# A helical minibinder and the strands of an M61 peptidase domain

Let's begin with a tyrosine. It sits in a strand of our target, the peptidase M61 N-terminal domain-containing protein from the Telluria group, and offers a partner both a ring to lean on and a hydroxyl for hydrogen bonding. Facing it is a helical minibinder of 65 residues.

Here is the target: MQVSYQVELDPVQLELRVQLHISGLTPRETTLLAPALAQGDYDFEQFCRAVGDVRAFDPATDKGIEMHRHGWSCYTVQQRSDKLGVSYLLSAQMQGAGGPARIAAAGCYLRLAPHAGPCRVLYAMPRGWAVRHPAGARALGKNYWEYANYEQLLATPVSFEEERHALLAHVAD

And here is the starting binder: RRRRLTRRERRRVRRFLRQLARRGYIDEDDYGSDDDMYDTVDEFGVDADAIIDFYASIDPDFDDD

Backbone model:
């Protein structure tokens, strides 16, 4: 089973566009969960307030698949294939009043339950924006990482910074 | 470093770039040649090898021959 996210930033609309790609599924029901499910109520409400246009699709045909939402934090999909695409938009907030323009990536990843294996993320940033990524994950290429599991992914404090503001923030101290 | 892309590699890079074109971030003319593809992916902070590996990992049977 492979679980991969493509994360795109639109800094004009202040949105993250996320595409979750899953392969190696058994053709049955797939369950997706809002990210903050560790120890109960860690901020899955933030994801639920920010998320929009959640859609399932067949990656081979780009045709939509019916998706059911259960409460605040659970989505189910009946797929007929070993592959599933899920796309969604997240409203982003520019952080740092008076400081550098920064957007956090934390909490933008729908969880595939009960996947316990590796996850991969490709971050596509527009010109003038950089990914700030800490050490500790396996870099597969530029803006492209593999995480041992979803818990490592969710715990990794990735952010996107406008390059001019990131330079000014370092100089200011 | 700009190596010549294989047919399979080129199709994977074009898959990524076509999504961006559909969203209006680039024009379809921005990925007509290998050099155009390399230039355009650089504008989005990724490299062609990363895109090729990403799409190979999510659909390893795509264009497998």
């Amino acid at each position: 089973m492979q679980v991969s996210y493509q994360v795109e930033l639109d800094p004009v609309q202040l949105e993250l566009r996320v595409q979750l790609h899953i392969s190696g599924l058994t053709p049955r029901e797939t369950t997706l969960l809002a990210p903050a499910l560790a120890q109960g109520d860690y901020d899955f409400e933030q994801f639920c307030r920010a998320v929009g246009d959640v859609r399932a699709f067949d990656p081979a045909t780009d045709k939509g698949i019916e998706m059911h939402r259960h409460g605040w934090s659970c989505y189910t999909v009946q797929q007929r294939s070993d592959k599933l695409g899920v796309s969604y938009l997240l409203s982003a907030q520019m952080q740092g009043a008076g400081g550098p323009a920064r957007i956090a990536a934390a909490g933008c990843y729908l969880r595939l339950a009960p996947h316990a294996g590796p996850c991969r993320v490709l971050y596509a940033m527009p010109r003038g924006w950089a990914v700030r990524h800490p050490a500790g994950a396996r870099a597969l290429g530029k803006n492209y990482w593999e995480y041992a599991n979803y818990e490592q992914l969710l715990a990794t404090p990735v952010s996107f910074e406008e390059e001019r503001h990131a330079l000014l923030a370092h100089v200011a101290d | 470093r700009r190596r010549r892309l294989t047919r399979r590699e080129r199709r994977r890079v074009r898959r990524f770039l076509r999504q961006l074109a559909r969203r209006g971030y680039i024009d379809e003319d921005d990925y007509g040649s290998d050099d155009d593809m390399y230039d355009t992916v650089d504008e989005f902070g990724v490299d062609a090898d990363a895109i090729i590996d990403f799409y190979a990992s999510i659909d390893p049977d795509f264009d497998d021959d």

Every structure and every change in binding you will meet is computed, and none is measured.

That tyrosine is the target's Tyr144, and the binder's third helix lies against it. The first helix reaches the target's Gln6 and Glu8, while the second meets the loop from Met125 to Arg127. All swaps are in the binder, and we compare each mutant with the incumbent, the best design so far.

## Around the target's Tyr144

If Asp47→His and Phe54→Ile are made, binding is likely to be far poorer. The binder's Asp47 only grazes the target's Lys142, but Phe54 spreads across the target's Ser4, Tyr5, Gln6, Leu122 and Tyr144. A short, branched isoleucine may be unable to cover that surface. The mutant has no reliable pose, though, so we cannot divide the blame.

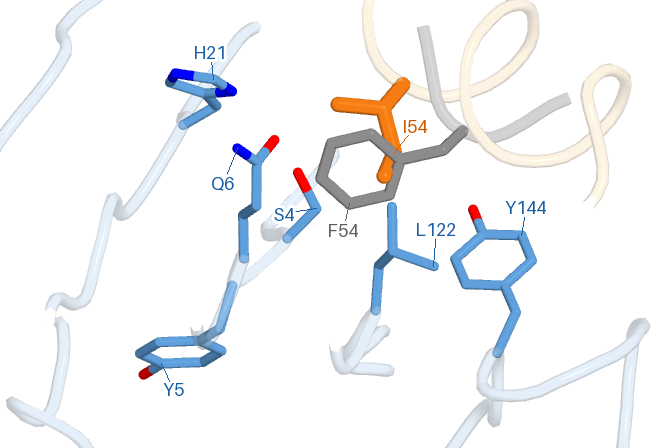
Phe54→Ile beside the target's Ser4, Gln6, Leu122 and Tyr144, with the old side chain gray, the new one orange and target residues blue. Dashes in these pictures mark polar contacts in a single prediction; the description keeps to bonds found in a majority of the models.

The form carrying Phe44→Tyr, Ser57→Pro and Ile58→Met is predicted to grip more tightly. Where Ile58 rests on the target's His21, the longer, flexible methionine also reaches Ser23, Pro59 and Lys83. Tyr44 keeps the old contacts, and Pro57 touches only lightly. The binder's Phe54 trades packing on the target's Tyr144 for His21. Methionine's reach is a plausible explanation, but the swaps come together, and all three enter the incumbent.

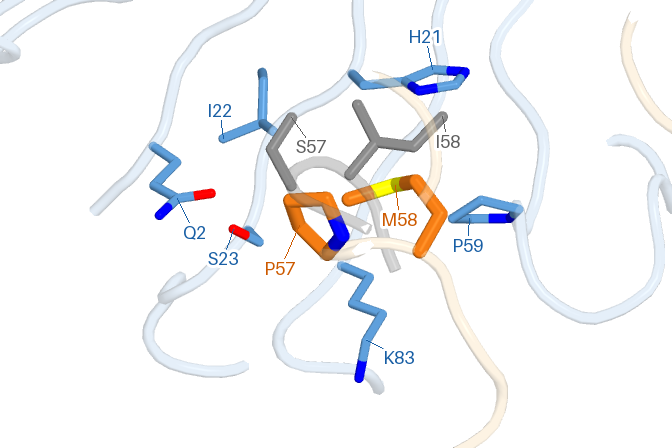
Ile58→Met and Ser57→Pro near the target's His21, Ser23, Pro59 and Lys83, with the old binder laid onto the new pose.

Computed for Arg23→Phe with Tyr55→Gln: much weaker binding, and no dependable pose. The binder's Arg23 forms a salt bridge with the target's Glu8, which phenylalanine cannot do. Tyr55 lies against the target's His21, and glutamine gives up that ring. Either loss could matter.

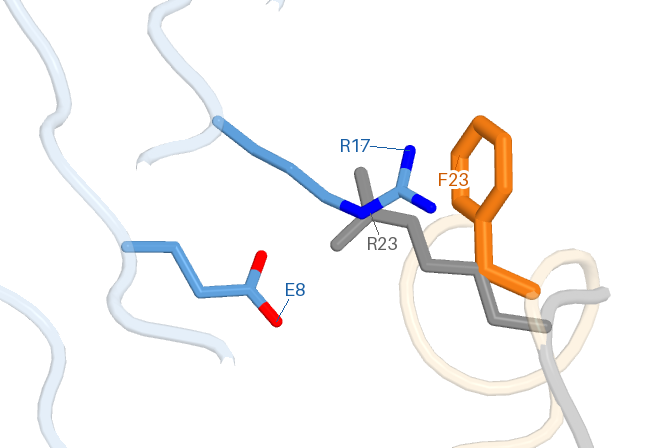
Arg23→Phe near the target's Glu8 and Arg17, with the mutant laid onto the earlier pose.

When Arg15→Gln, Ala50→Leu and Phe54→Gln are applied, contact with the target should weaken sharply. No convincing pose emerges. In the incumbent, Arg15 hydrogen-bonds to the backbone of the target's Pro59, and little Ala50 fits against its Tyr144. Leucine may crowd that spot, while glutamine puts a polar amide where Phe54 supplies a broad hydrophobic face.

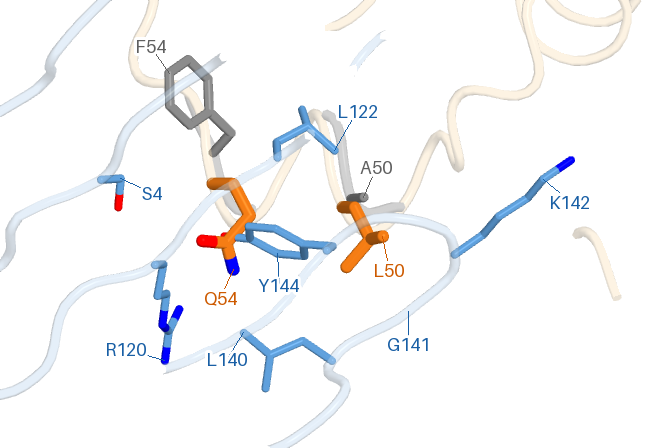
Phe54→Gln and Ala50→Leu near the target's Ser4, Leu122 and Tyr144, with the mutant laid onto the earlier pose.

Prediction places Gln19→Ala, Arg23→Asn and Phe54→Ser far below the incumbent, again without a settled pose. The binder's Gln19 has only slight contact to lose here. Asparagine, however, cannot make Arg23's salt bridge to the target's Glu8, and serine would leave most of Phe54's space empty.

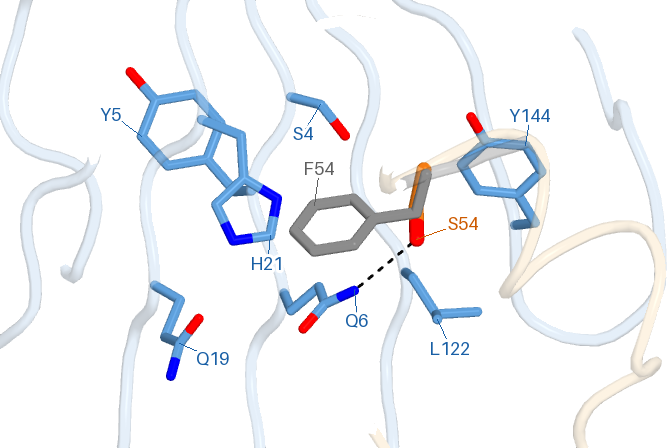
Phe54→Ser among the target's Ser4, Tyr5, Gln6, His21 and Leu122.

As far as predicted binding goes, Asp42→Pro, Glu43→Asp and Ala50→Val are highly detrimental. Val50 actually touches more, adding the target's Leu122 and Gly141 to Tyr144. But Asp43 exchanges a backbone hydrogen bond to the target's Arg127 for a salt bridge, and the binder's Gly45 loses its bond to the target's Asn143. Position 42 makes no lasting contact, yet proline there may distort the second helix.

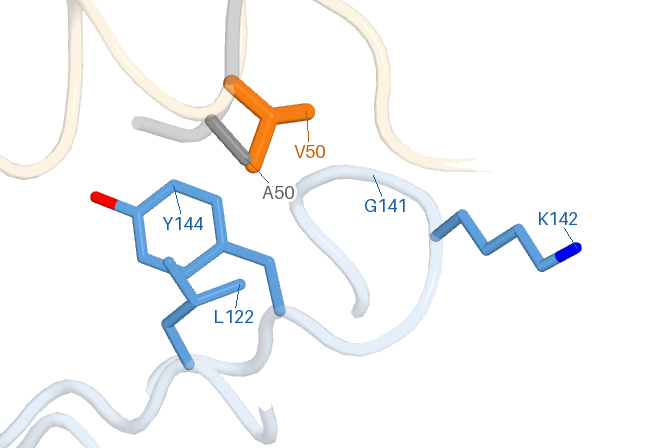
Ala50→Val beside the target's Leu122, Gly141 and Tyr144.

## The acidic patch and the Met125 loop

If Tyr25→Leu and Asp27→Ser are made, binding is likely to be better. Leu25 gives up tyrosine's hydrogen bond to the target's Asp10 and merely brushes Glu8, while position 27 stays clear of the target. Now look next door: the binder's Arg23 gains a salt bridge to Asp10. Perhaps removing a ring and a nearby negative charge frees the arginine to reach it. We carry both swaps forward.

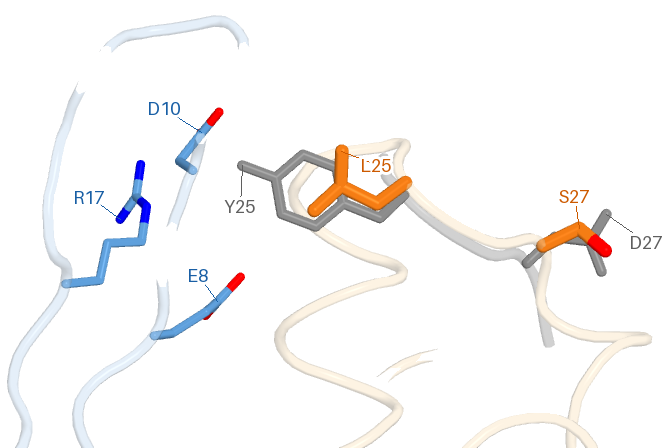
Tyr25→Leu and Asp27→Ser near the target's Glu8, Asp10 and Arg17.

The form with Tyr44→Phe and Pro57→Phe is expected to grip less tightly. Phe44 keeps the backbone bond to the target's Met125 but no longer leans on Pro126. Phe57 leaves the target's Gln2 and gains a backbone hydrogen bond with Lys83. Meanwhile the binder's Met58 slips off the target's Ser23, possibly displaced by its bulky new neighbour, and the bridge to Asp10 disappears.

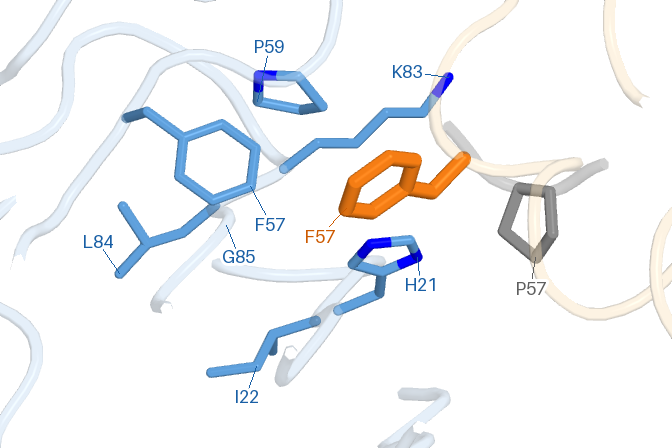
Pro57→Phe near the target's His21, Pro59, Lys83 and Leu84.

Computed for Arg15→Met, Gln19→Asn and Tyr44→Phe: weaker binding. Methionine can make neither Arg15's hydrogen bond to the target's Pro59 nor its salt bridge to Asp62. The shorter Asn19 drops the hydrogen bond to the target's own Gln19, and Phe44 again leaves Pro126. The binder's Arg22 picks up Asp62, apparently without making good the losses.

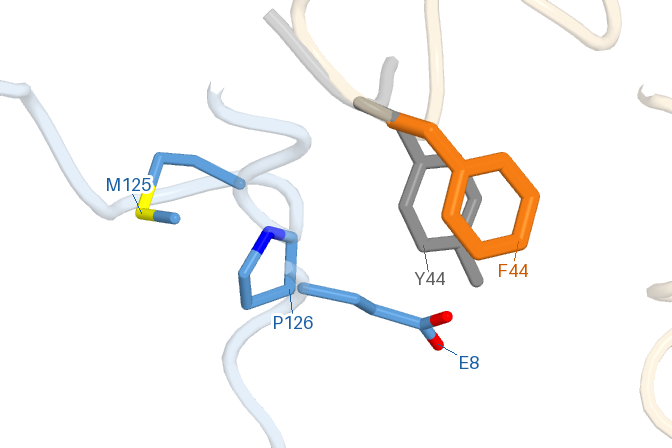
Tyr44→Phe shown with the target's Glu8, Met125 and Pro126.

When Gln19→Thr, Asp53→Val and Tyr55→Gln are applied, contact should weaken greatly, and we get no trustworthy pose. The binder's Asp53 pairs with the target's Arg120 and hydrogen-bonds to Tyr144, and valine can do neither. Threonine may fall short of the target's Gln19, and the ring against its His21 is gone too.

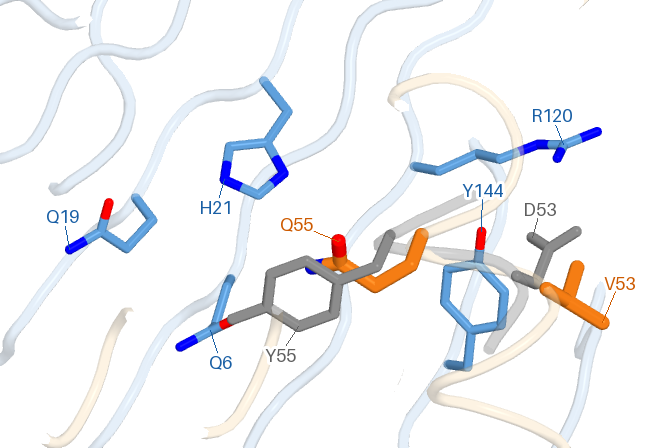
Asp53→Val and Tyr55→Gln near the target's His21, Arg120 and Tyr144.

Prediction places Leu25→Lys with Tyr44→Phe about level with the incumbent, which stays. Lys25 forms a salt bridge to the target's Asp10 while the binder's Arg23 loses its own, so the acid essentially changes partners. Phe44 retains the backbone bond to the target's Met125. This suggests that losing the hydroxyl does not by itself explain the earlier setbacks.

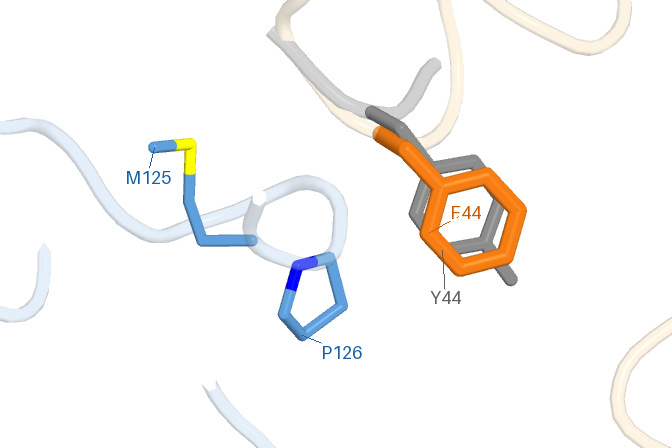
Tyr44→Phe beside the target's Met125 and Pro126.

## The strand bearing the target's His21

As far as modelled binding goes, Leu20→Asn, Phe54→Leu and Tyr55→Asp are severely detrimental, and the pose becomes uncertain. The binder's Leu20 scarcely meets the target's Glu8, but Phe54 and Tyr55 both lie on its His21. Leucine stays hydrophobic without being flat, and aspartate replaces a ring with a charge, so both plausibly fit that surface less well.

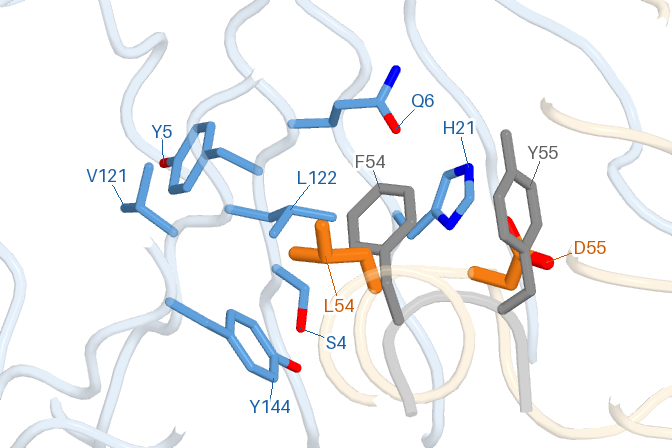
Phe54→Leu and Tyr55→Asp near the target's Gln6, His21 and Leu122, with the mutant laid onto the earlier pose.

If Ile51→Val and Met58→Tyr are made, binding is likely to be comparable. Position 51 skims the target's Leu122 either way. Tyr58 hydrogen-bonds to the target's Ser4 and the backbone of His21, but abandons methionine's contacts with Pro59 and Lys83, and the binder's Tyr55 comes off His21. It looks like an even trade, and the incumbent stands.

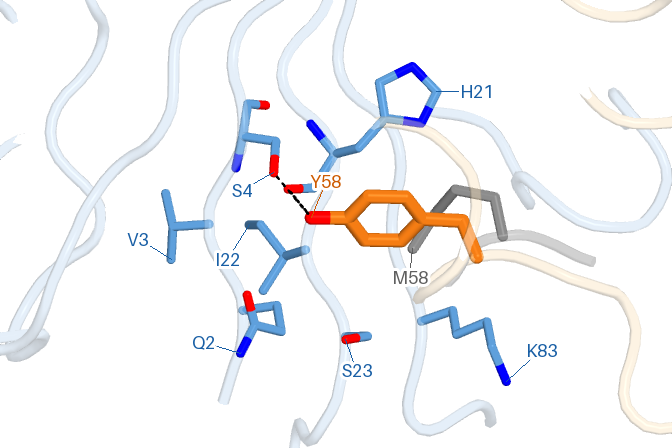
Met58→Tyr beside the target's Ser4, His21, Ile22 and Ser23.

The form with Asp30→Glu, Met58→Tyr and Asp63→Asn is predicted to grip far less tightly. Tyr58 makes the same contacts we just saw, and positions 30 and 63 have no persistent contact before or after. The binder's Arg15 and Arg23 lose their bridges to the target's Asp62 and Asp10, but so they do in the Lys25 mutant that ties. The contacts do not explain a drop this large.

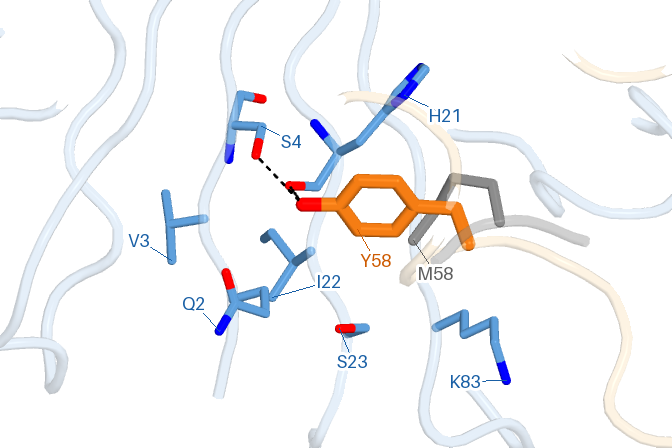
Met58→Tyr with the target's Ser4, His21, Ser23 and Lys83.

## The edges of the site

Computed for Arg23→Lys with Leu25→Lys: weaker binding. Arginine's forked end spans the target's Glu8 and Asp10, whereas Lys23 bridges neither. Lys25 recovers Asp10, but both lysines sit near the target's positive Arg17. Since Lys25 is tolerated in an earlier mutant, losing the arginine is the likelier cause.

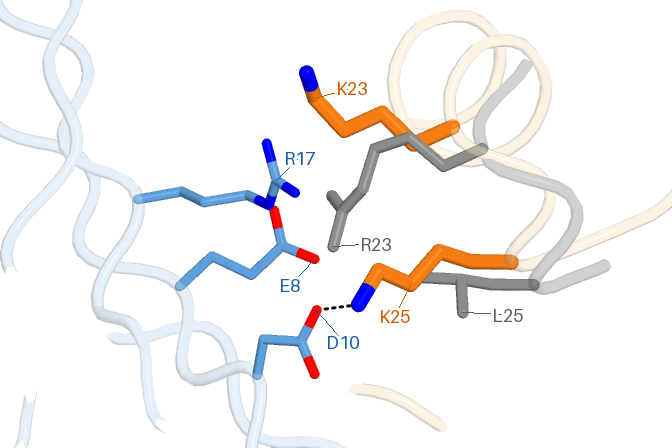
Arg23→Lys and Leu25→Lys near the target's Glu8, Asp10 and Arg17.

When Arg12→Leu, Leu20→Phe and Asp47→Gln are applied, contact should strengthen. Phe20 settles against the target's Glu8, which leucine hardly reaches. Gln47 still rests on the target's Lys142 and adds a hydrogen bond to its backbone, as a longer side chain with a donor can. Position 12 remains out of contact, and the binder's Gln19 and Tyr55 regain bonds to the target's Gln6. The three swaps share the credit and join the incumbent.

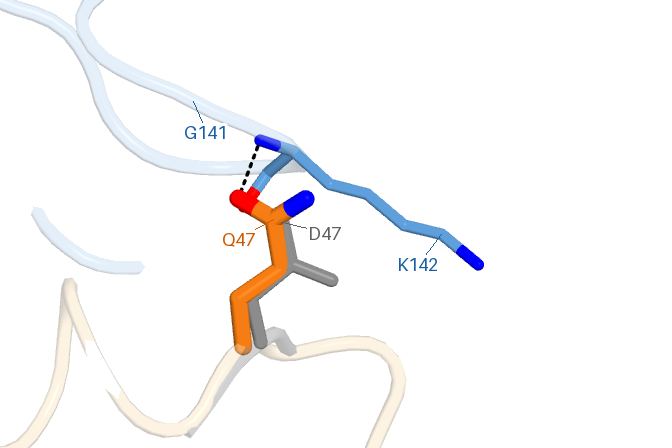
Asp47→Gln beside the target's Gly141 and Lys142.

Prediction places Tyr44→Trp, Gly45→Ala and Ala50→Trp far below the incumbent, with no credible pose. The binder's Tyr44 and Gly45 bond through their backbone to the target's Met125 and Asn143, and that turn may need glycine's flexibility. Tryptophan at position 50 also asks for far more room against the target's Tyr144 than alanine does.

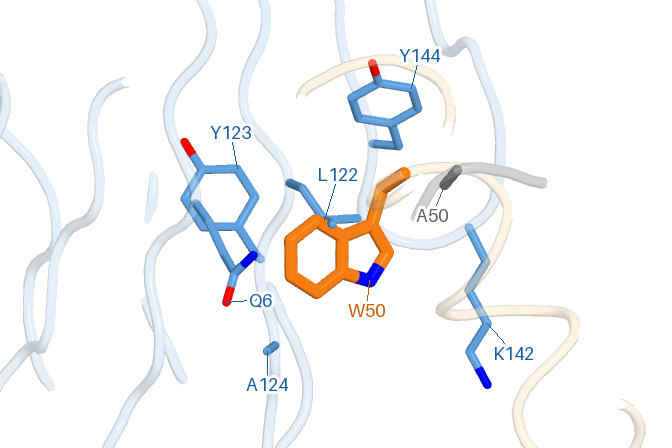
Ala50→Trp near the target's Leu122, Lys142 and Tyr144, with the mutant laid onto the earlier pose.

As far as predicted binding goes, Glu43→Asp, Tyr44→Phe and Met58→Ile are roughly neutral. Asp43 keeps the salt bridge to the target's Arg127 and adds a backbone bond, and Phe44 still holds Met125. Ile58 lets go of the target's Ile22 and Ser23 but retains His21, Pro59 and Lys83. So methionine may matter less than it first appears to. The incumbent stays.

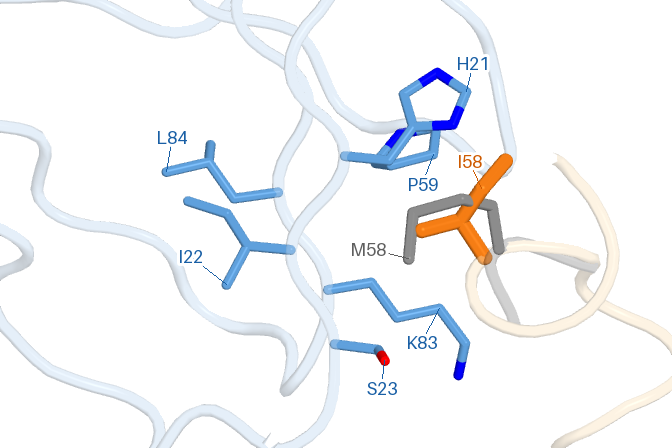
Met58→Ile among the target's His21, Ser23, Pro59 and Lys83.

## The whole interface

Our best design carries Arg12→Leu, Leu20→Phe, Tyr25→Leu, Asp27→Ser, Phe44→Tyr, Asp47→Gln, Ser57→Pro and Ile58→Met. It is predicted to bind far better than the start, with a confidently modelled interface.

Its sequence is: RRRRLTRRERRLVRRFLRQFARRGLISEDDYGSDDDMYDTVDEYGVQADAIIDFYAPMDPDFDDD

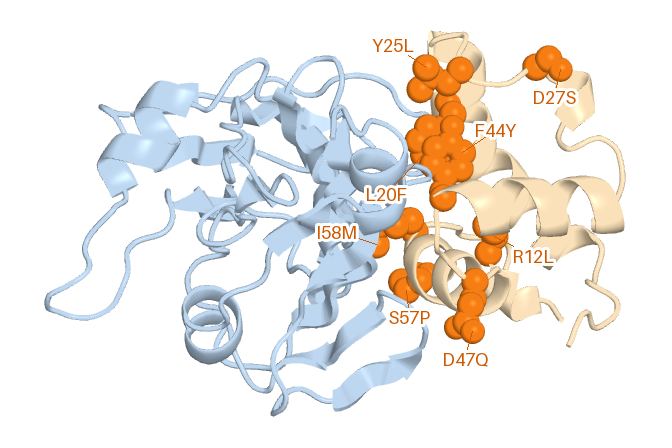
The final complex, with the target pale blue, the binder pale orange and the side chains that differ from the start as orange spheres.

So what does this target want? In the binder's third helix, the predictions favor Phe54 and Tyr55, rings that meet the target's Gln6 and His21. Beside them belong a small Ala50 against the target's Tyr144 and an acidic Asp53 for its Arg120. Every mutant that alters one of these falls far behind, though always with other swaps aboard. Position 58 is more forgiving, with methionine, isoleucine and tyrosine each appearing in a competitive design.

In the first helix, the predictions favor Arg23 for the target's Glu8 and Asp10, Arg15 for its Asp62, Gln19 for hydrogen bonding and Phe20 for packing. Along the target's loops, they favor an acid at binder position 43, tyrosine or phenylalanine at 44, glycine at 45 and glutamine at 47.

They argue against stripping the third helix of its rings, enlarging position 50, replacing Arg23 even with lysine, or putting proline in the second helix. And they caution us against judging a swap by its new contacts alone, because what its neighbours give up can matter just as much.